Trials on a minibinder against a Class I SAM-dependent methyltransferase

The target is a Class I SAM-dependent methyltransferase from Altererythrobacter; the sequence shown may be one domain of it.

Target sequence: MPRLTFDSAILDVGCGEGARLEKLAKLGFANLTGIDAFLPQAREGRRPLGITLIRGKLNSHDRKNDCITMHHSLEHAPDLKALLETARARLNPGGKIFVRLPLLQDEIWAKYGADWAQVDAPRHLYLFTPEAFVSLAGRAALKCIAHGTDTLGWSLAWSETCARDIPSNNLDGTANALPLTKQEISAFEEQAKALNARDKGDQGYFVLEPA
Starting binder: MDPQLSFEDVFQGVDSQTYLVPPELPEDFDSLPKEIRKLYLFKIIQESDDPAEREEARRMLAEVSAE

Folding the sequences together gives this model.
């Protein structure tokens, strides 16, 4: 697999307010840019830790990058093929695209159905199987050179909470309060590991390069 | 020295299950499996308030990842 250096130009598409870019900066990456069509204007520009945030769509940004990432941002796009084609056009030689998105998987669907946390139908325009996504990438002249699932136990725990009709937040509004014991959460982490070992998790990742 | 990290190490690492470990290295750190050692280092990088501690953890992460 190609490797990143701390000087690699990384662009995060659908970056929100840049929380993931902040984690990358803490790892040591110095050339970080995020682009998001819904970024508040007050958040645009240079941010702490050397991050640059841009309000806009990828097709209005013509700088080349060594790595373009799309974490849970692609499934909201009205034209996925065009977005992938634009991303391909914004790669430096040897550049890669890293995509993370929810995947429709038989085992998880059989267990949770409509309670599956990643269904989120009003906000998700598409649900992909792994094969369907690889086929779509191919139509954008992108080859998938690595893929798998990296589901977190939180996704499974959230689906279980929905199946029990339990609110996902505490009454005091804290965002990290699942109504589950640490032992239950640990069990969900073990389930997630087992699913990922068979590429059956509900969070897929894909590494793409020009074909 | 330019650390080199794989795509998976970078993007799976920043979203890793760091809540499973404390924010300090155990005494037996060097004997732990590679992936567990990386998890401890990601935890320190993400949560330490000490820039020098974060810098050391990043240096160690590059070494562990190169194994």
């Amino acid at each position: 697999m190609p490797r990143l250096t701390f000087d690699s130009a990384i662009l995060d598409v659908g970056c929100g307010e840049g929380a993931r870019l902040e984690k990358l900066a803490k790892l040591g990456f110095a050339n970080l840019t995020g682009i998001d069509a819904f970024l508040p204007q007050a958040r645009e520009g240079r941010r702490p830790l050397g991050i640059t945030l841009i309000r806009g769509k990828l097709n209005s940004h013509d700088r080349k990058n060594d790595c373009i990432t799309m974490h849970h941002s692609l499934e909201h796009a009205p034209d996925l093929k065009a977005l992938l084609e634009t991303a391909r056009a914004r790669l430096n030689p040897g550049g890669k695209i890293f995509v993370r998105l929810p995947l429709l998987q038989d085992e998880i669907w059989a267990k949770y159905g409509a309670d599956w946390a990643q269904v989120d139908a009003p906000r998700h325009l598409y649900l992909f199987t792994p094969e369907a996504f690889v086929s779509l990438a191919g139509r954008a002249a992108l080859k998938c050179i690595a893929h798998g699932t990296d589901t977190l136990g939180w996704s499974l725990a959230w689906s279980e909470t929905c199946a029990r009709d339990i609110p996902s937040n505490n009454l005091d509004g804290t965002a990290n309060a699942l109504p589950l014991t640490k032992q239950e959460i640990s069990a969900f982490e073990e389930q997630a590991k087992a699913l990922n070992a068979r590429d059956k998790g509900d969070q897929g990742y894909f590494v793409l390069e020009p074909a | 020295m330019d650390p080199q990290l794989s795509f998976e190490d970078v993007f799976q690492g920043v979203d890793s299950q760091t809540y499973l470990v404390p924010p300090e290295l155990p005494e037996d750190f060097d004997s732990l499996p590679k992936e567990i050692r990386k998890l401890y280092l990601f935890k320190i990088i993400q949560e330490s308030d000490d820039p020098a501690e974060r810098e050391e953890a990043r240096r160690m992460l590059a070494e562990v990842s190169a194994e």

Nothing here was measured: the complexes are computer models, and every effect on binding is a prediction read from those modelled interfaces.

1. Q: The first trial makes the mutation S48T in the binder, in the loop between its third and fourth helices. S48 has no steady contact with the target. What does one extra methyl group do here?
A: The mutation ranks better than the starting design and becomes the current lead. T48 makes no steady target contact either. The change appears nearby, where the binder's R54 now lies against the target's K26, although both carry positive charge. That pairing is hardly an obvious benefit, so the contacts leave the gain unexplained.

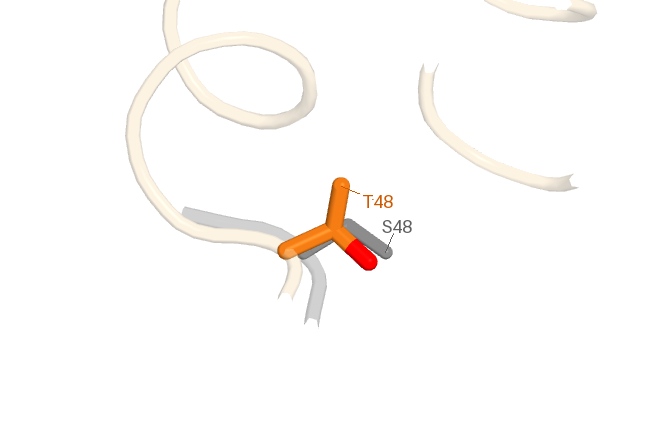
Close-up of S48T, with the old side chain in gray and the new one in orange; target residues would be blue, but none is close enough to be drawn. In every panel, a dashed line is a polar contact in that particular model; only those that persist from model to model count as bonds in the text.

2. Q: Now M1E, at the very start of the binder chain. M1 sits in a loop and has no lasting contact with the target. Does swapping a greasy side chain for a negatively charged one matter at this end?
A: Hardly at all. The variant ranks level with the current lead, which stays as it is. E1 finds no steady partner on the target, and a side chain that touches nothing before or after the change probably has little to alter.

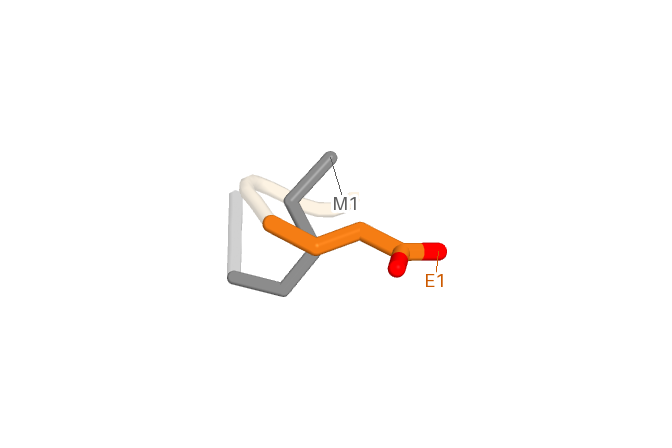
Close-up of M1E, with no target residue close enough to be drawn.

3. Q: The next mutation is R58S, on the binder's fourth helix. The side chain of R58 hydrogen-bonds to the backbone of the target's K26 and rests against the target's L27. What happens when a short serine takes its place?
A: R58S ranks far worse, and the current lead is kept. The model no longer settles on a trustworthy placement for the binder, so there are no new contacts to read. A likely reason is reach: serine is polar, but much too short to replace what arginine does here.

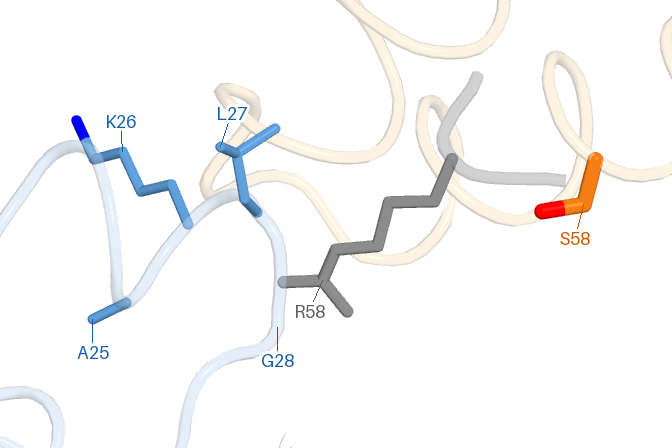
Close-up of R58S, the variant laid onto the earlier design's pose, with A25, K26, L27 and G28 of the target.

4. Q: Three mutations arrive together: Q12Y on helix 1, and D15G and L20Y on helix 2. In the binder, Q12 packs against the target's D150 and Y205, D15 forms salt bridges with the target's R20 and R100, and L20 lies against the target's E189. How does the trio fare?
A: It is predicted to diminish binding severely, and the lead does not change. No reliable pose comes back. Glycine has no side chain with which to keep D15's salt bridges, which may contribute, but the trial cannot divide the blame among the three.

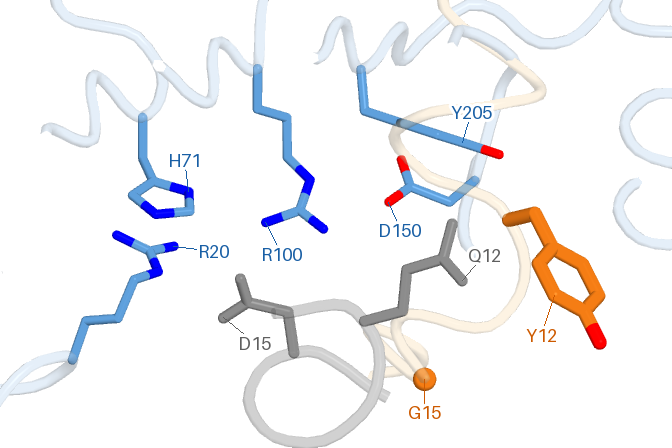
Close-up of D15G and Q12Y, the variant laid onto the earlier design's pose, with R20, H71, R100, D150 and Y205 of the target.

5. Q: I45Y changes the third helix. The binder's I45 packs against K26 and L27 of the target. Will a larger, aromatic side chain serve in the same spot?
A: Not according to the model, which ranks I45Y far worse; the current lead carries on. The binder's placement becomes uncertain, so the new contacts cannot be trusted. Tyrosine is bulkier than isoleucine and carries a polar hydroxyl, and one or both may suit this position poorly.

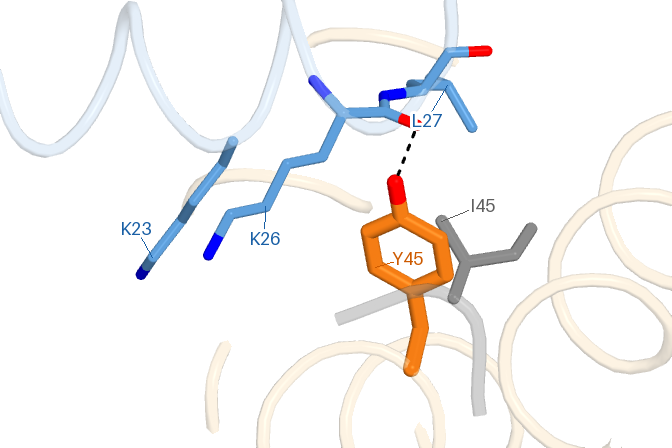
Close-up of I45Y, with K23, K26 and L27 of the target.

6. Q: Back to the loop before helix 1, for D2S. The binder's D2 only grazes the target's T5 and F6. What follows when its negative charge is replaced by a small, neutral, polar side chain?
A: The ranking is essentially unchanged, so the mutation is not carried forward. S2 does rest against the target's F6, and the binder's Q12 gains a hydrogen bond to the target's D150. Those additions bring no predicted advantage, a reminder that more contacts need not mean a better design.

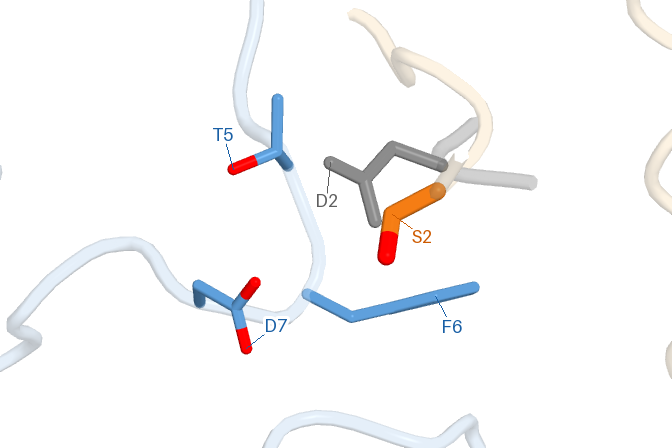
Close-up of D2S, with T5, F6 and D7 of the target.

7. Q: Q46F places an aromatic ring on the third helix. In the current lead, Q46 contributes a hydrogen bond from its own backbone to the target's K26. What might the new side chain add or cost?
A: This one ranks better and becomes the current lead. F46 keeps the backbone hydrogen bond while its ring packs against the target's K23 and L27. There are losses elsewhere: the binder's E8 leaves Y205, F11 leaves H71 and V14 leaves L27. The likely benefit is the new greasy contact with L27, since the bond to K26 does not depend on the side chain.

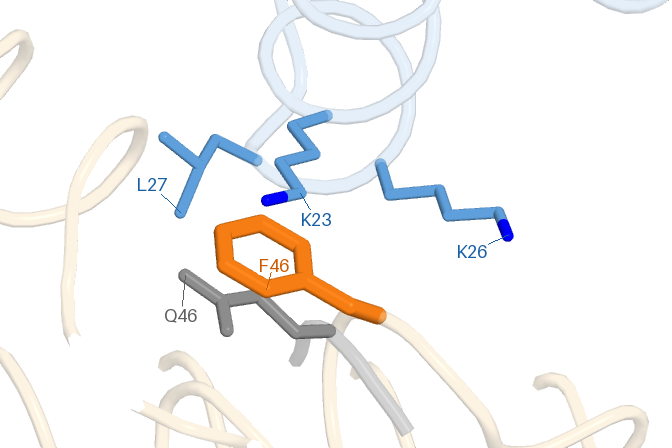
Close-up of Q46F, with K23, K26 and L27 of the target.

8. Q: Another trio: S6V and V10Y on helix 1, with R54I on helix 4. The binder's S6 only brushes the target's M1 and P2, V10 packs against the target's F29, and R54 lies along the target's K26, positive beside positive. What do the three do together?
A: They rank far better and form the new current lead. The binder shifts on the target. V6 now packs against F6, L27 and F29; Y10 packs against L24, L27 and H71, and its side chain hydrogen-bonds to the backbone of R20; I54 still touches K26, without the like charge. More greasy contact probably helps, but the shares of the three mutations remain unknown.

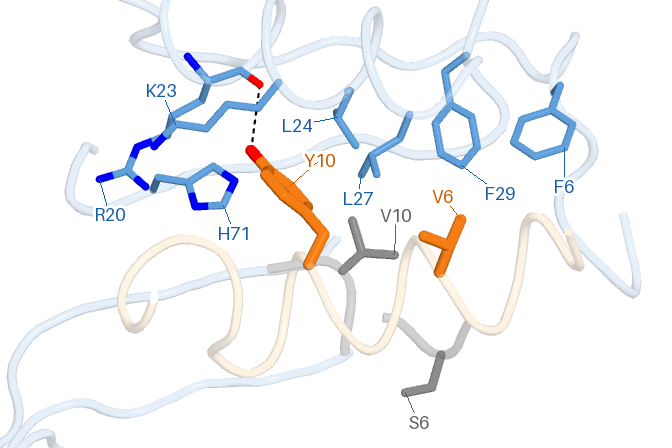
Close-up of V10Y and S6V, with F6, R20, K23, L24, L27, F29 and H71 of the target.

9. Q: D2Y returns to the binder's second residue. In the shifted pose of the current lead, D2 forms a salt bridge with the target's R3. What does a large aromatic side chain do in its place?
A: It ranks far worse, and the lead is retained. The model loses confidence in where the binder sits. Tyrosine has no negative charge to offer R3, which may be part of the answer. Yet D2S, tried before the pose shifted, also removed that charge and cost nothing, so tyrosine's size may matter as well.

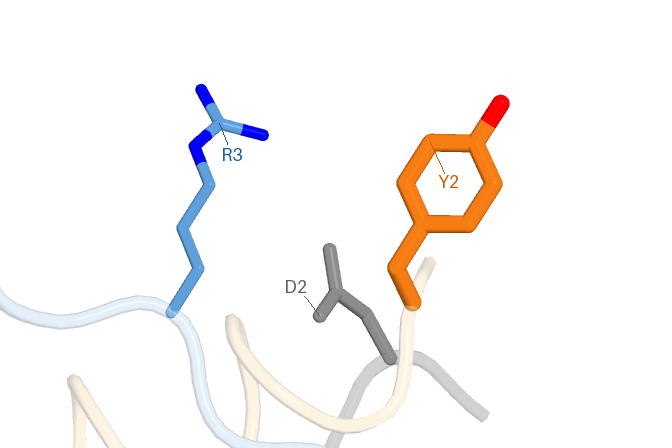
Close-up of D2Y, with R3 of the target.

10. Q: Y10L, F46Y and I54H are made together on helices 1, 3 and 4. The binder's Y10 packs against L24, L27 and H71 and bonds to the backbone of R20; F46 packs against K23 and L27; I54 lies on K26. How does the design respond?
A: Its predicted binding drops sharply, and the current lead stands. No dependable pose emerges. Leucine cannot make the hydrogen bond of Y10's hydroxyl, a plausible loss, though any of the three mutations could be responsible.

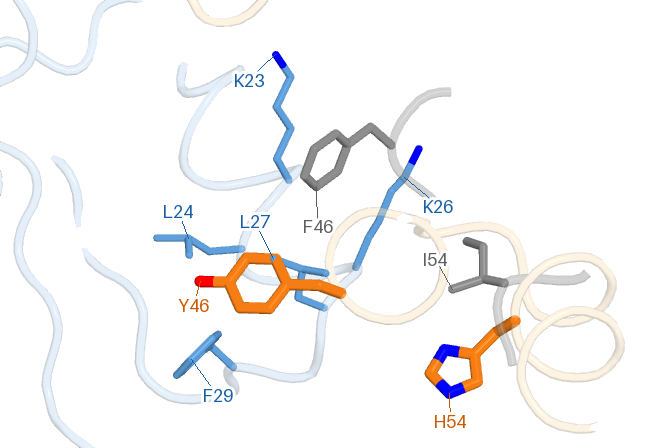
Close-up of F46Y and I54H, the variant laid onto the earlier design's pose, with K23, L24, K26, L27 and F29 of the target.

11. Q: The next set is Q17E on helix 2, F46T on helix 3 and R58Y on helix 4. The binder's Q17 packs against the target's L152, F46 against K23 and L27, and R58 holds the backbone of K26 while touching L27. Where does the binder end up?
A: In a different pose, and ranking far worse, so nothing is carried forward. E17 stays on L152, but T46 now meets I185 and Y58 scarcely reaches L180. Contacts from the binder's P3 to L4, V6 to F6 and Y19 to W154 disappear. Losing the greasy ring of F46 and the long arm of R58 may loosen the old arrangement, but the trial cannot separate them.

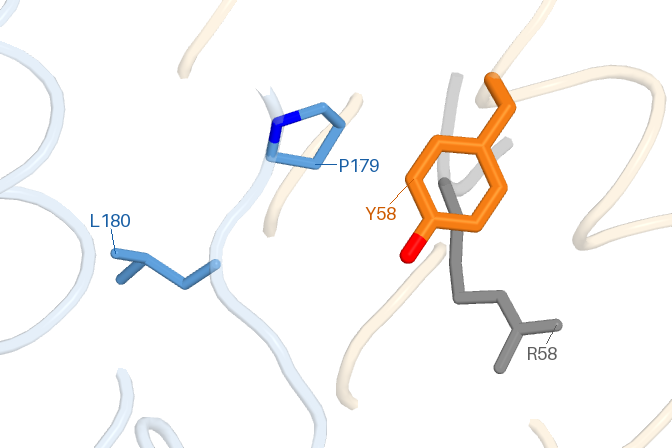
Close-up of R58Y, the old binder laid onto the new pose, with P179 and L180 of the target.

12. Q: Y10G changes a single residue on helix 1. Y10 packs against the target's L24, L27 and H71, and its side chain hydrogen-bonds to the backbone of R20. What is left when that side chain goes?
A: Too little, it seems: the mutation ranks far worse and the lead is unchanged. The model cannot place the binder with confidence. Glycine can supply neither the packing nor the side-chain hydrogen bond, and here no other mutation shares the blame.

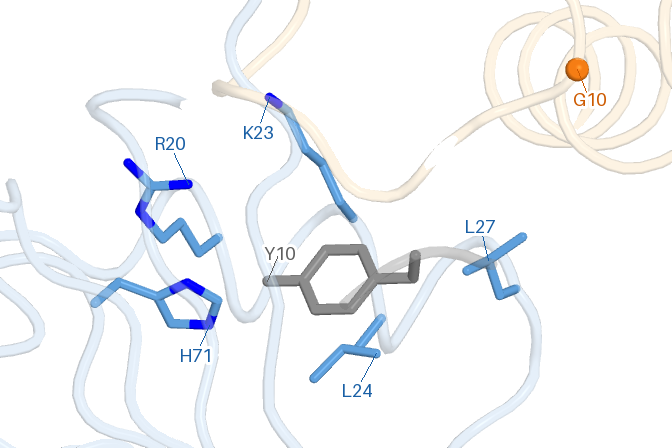
Close-up of Y10G, the variant laid onto the earlier design's pose, with R20, K23, L24, L27 and H71 of the target.

13. Q: Y19E sits on the second helix. The binder's Y19 packs against L152 and W154 of the target, and its side chain hydrogen-bonds both to the backbone of W154 and to E189. How does a glutamate do there?
A: Y19E is predicted to diminish binding by a wide margin, leaving the current lead in place. The pose shifts, E19 holds no steady contact, and the binder's M1 and V6 come away from F6 while P3 leaves L4. Glutamate lacks the aromatic ring, and its negative charge would be unwelcome beside E189, which probably explains much of the loss.

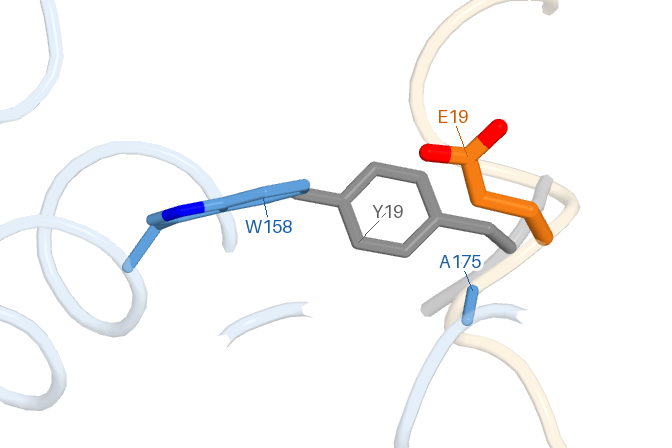
Close-up of Y19E, the old binder laid onto the new pose, with W158 and A175 of the target.

14. Q: I54Y tests the fourth helix by itself. The binder's I54 packs against the target's K26. Does a larger side chain that can also hydrogen-bond change the picture?
A: It does, and the variant ranks far worse; the lead is kept. Y54 bonds to the backbone of L180 and packs against K182, while the binder's L39 and F42 pick up W158. These contacts belong to a shifted pose in which M1 and V6 have left F6 and P3 has left L4. Tyrosine's bulk may not fit the old arrangement, and the new contacts do not make up for it.

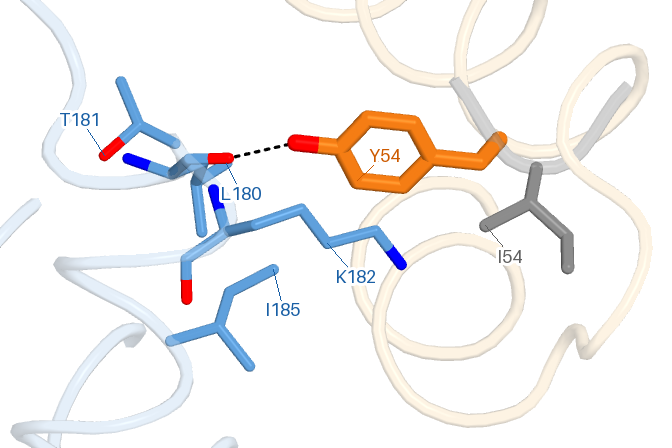
Close-up of I54Y, the old binder laid onto the new pose, with L180, T181, K182 and I185 of the target.

15. Q: F11L on helix 1 comes with I54V and R58E on helix 4. The binder's F11 packs against H71, F98, V99, R100 and Y205, with a backbone hydrogen bond to R100. I54 lies on K26, and R58 holds the backbone of K26 and touches L27. What becomes of the three?
A: They rank far worse together, and the current lead survives. The modelled placement is no longer reliable. Leucine is smaller than phenylalanine and has no ring, while R58E reverses a charge, but this trial alone cannot say which mutation does the damage.

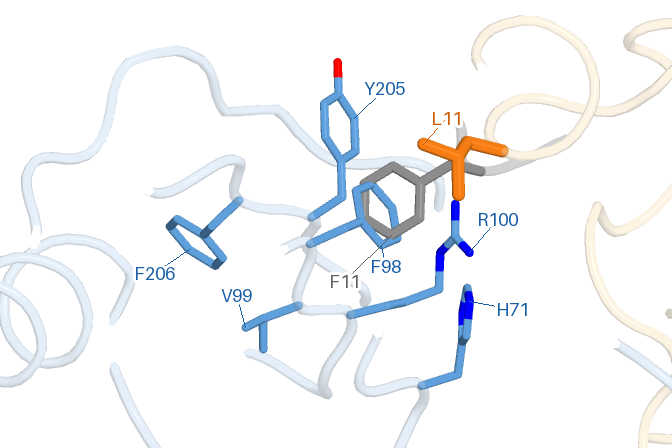
Close-up of F11L, with H71, F98, V99, R100, Y205 and F206 of the target.

16. Q: Here R58E is made alone. The arginine it replaces hydrogen-bonds through its side chain to the backbone of the target's K26 and packs against L27. Is the outcome different without the other two mutations?
A: No. R58E by itself ranks far worse, with no credible pose, and the lead remains. So this mutation is enough to spoil the predicted binding, which leaves the effects of F11L and I54V unknown. Glutamate is shorter than arginine and opposite in charge, and probably cannot take over its role.

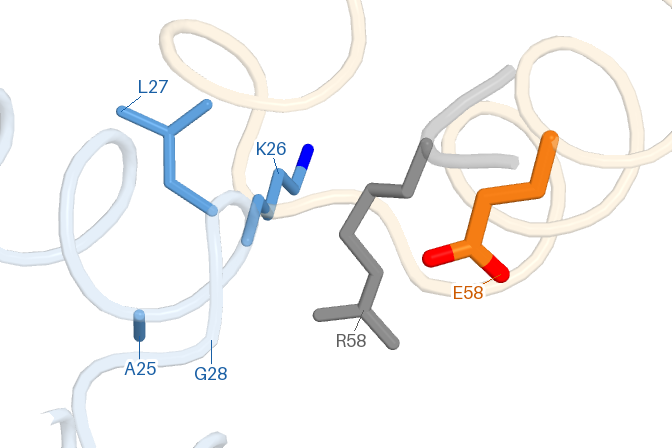
Close-up of R58E, the variant laid onto the earlier design's pose, with A25, K26, L27 and G28 of the target.

17. Q: R58F tries a greasy ring at the same place. R58 both packs against the target's L27 and hydrogen-bonds to the backbone of K26. Could packing alone be sufficient?
A: The prediction says otherwise: R58F ranks far worse and is set aside. Once more the binder has no settled position. Phenylalanine could in principle suit a leucine neighbour, but its side chain cannot hydrogen-bond, which suggests that the polar half of R58's job matters.

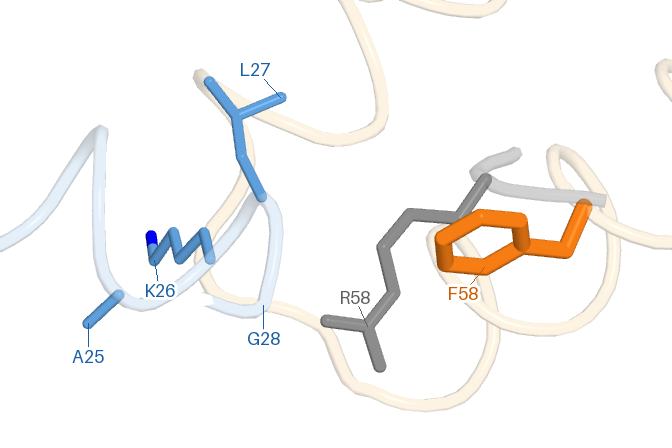
Close-up of R58F, the variant laid onto the earlier design's pose, with A25, K26, L27 and G28 of the target.

18. Q: T48D revisits the loop between helices 3 and 4. In the current lead, the backbone of T48 hydrogen-bonds to the target's K26. What does a negative charge do at this position?
A: It ranks far worse, and the current lead stays. The pose shifts and D48 keeps no steady contact. The neighbouring D49 loses its salt bridge with K26, Y19 its hydrogen bond to E189, and V6 its packing on F6. An acid near a lysine might sound helpful, so charge alone does not account for this result; the contacts show what is lost, not why.

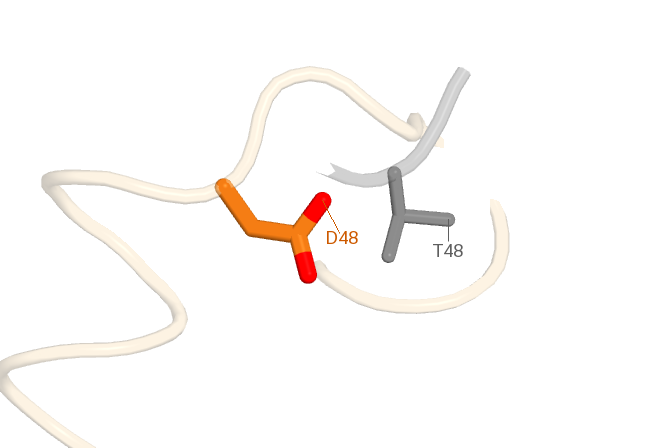
Close-up of T48D, the old binder laid onto the new pose, with no target residue close enough to be drawn.

The best design overall is the one from trial 8, which carries S48T, Q46F, S6V, V10Y and R54I. It ranks far better than the starting design, and its modelled interface is confident.

Final binder: MDPQLVFEDYFQGVDSQTYLVPPELPEDFDSLPKEIRKLYLFKIIFETDDPAEIEEARRMLAEVSAE

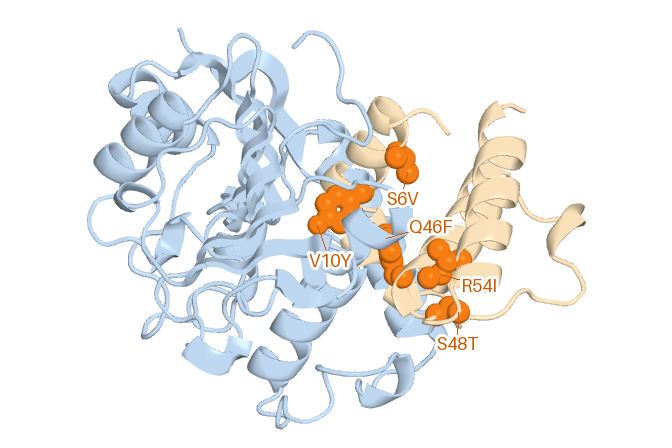
The whole final complex, with the target in pale blue, the binder in pale orange, and the side chains that differ from the start as orange spheres.

What does this target want from a binder? The predictions favor a greasy first helix. The binder's V6, F7, Y10 and F11 cover a patch that includes the target's L4, F6, L24, L27, F29 and F98. Position 10 needs a real side chain, since glycine alone is predicted to ruin binding; tyrosine is part of the best design, while leucine was tried only in company. F11 looks well placed, but its own importance was never isolated.

On the second helix, the predictions favor an aromatic side chain that can hydrogen-bond at position 19, beside the target's W154 and E189, and they speak against an acid there. D15 faces the target's R20 and K23, so a negative charge makes sense, though it was tested only in a group.

Around the target's K26 and L27, position 58 gives the firmest lesson. Serine, glutamate and phenylalanine each fail alone, and tyrosine fails in a group, so keep the arginine, which combines reach, hydrogen bonding and packing. Keep isoleucine at 45 rather than tyrosine. Phenylalanine at 46 ranks better than glutamine; tyrosine and threonine there remain unresolved, because each came with other mutations. At 54, isoleucine belongs to the best design and tyrosine is disfavored.

In the loops, threonine is favored at 48 and aspartate is not. At position 2, avoid tyrosine; aspartate can pair with the target's R3, while serine was neutral in the earlier pose. Above all, avoid trading a side chain that both packs and hydrogen-bonds for one that can do only half the work.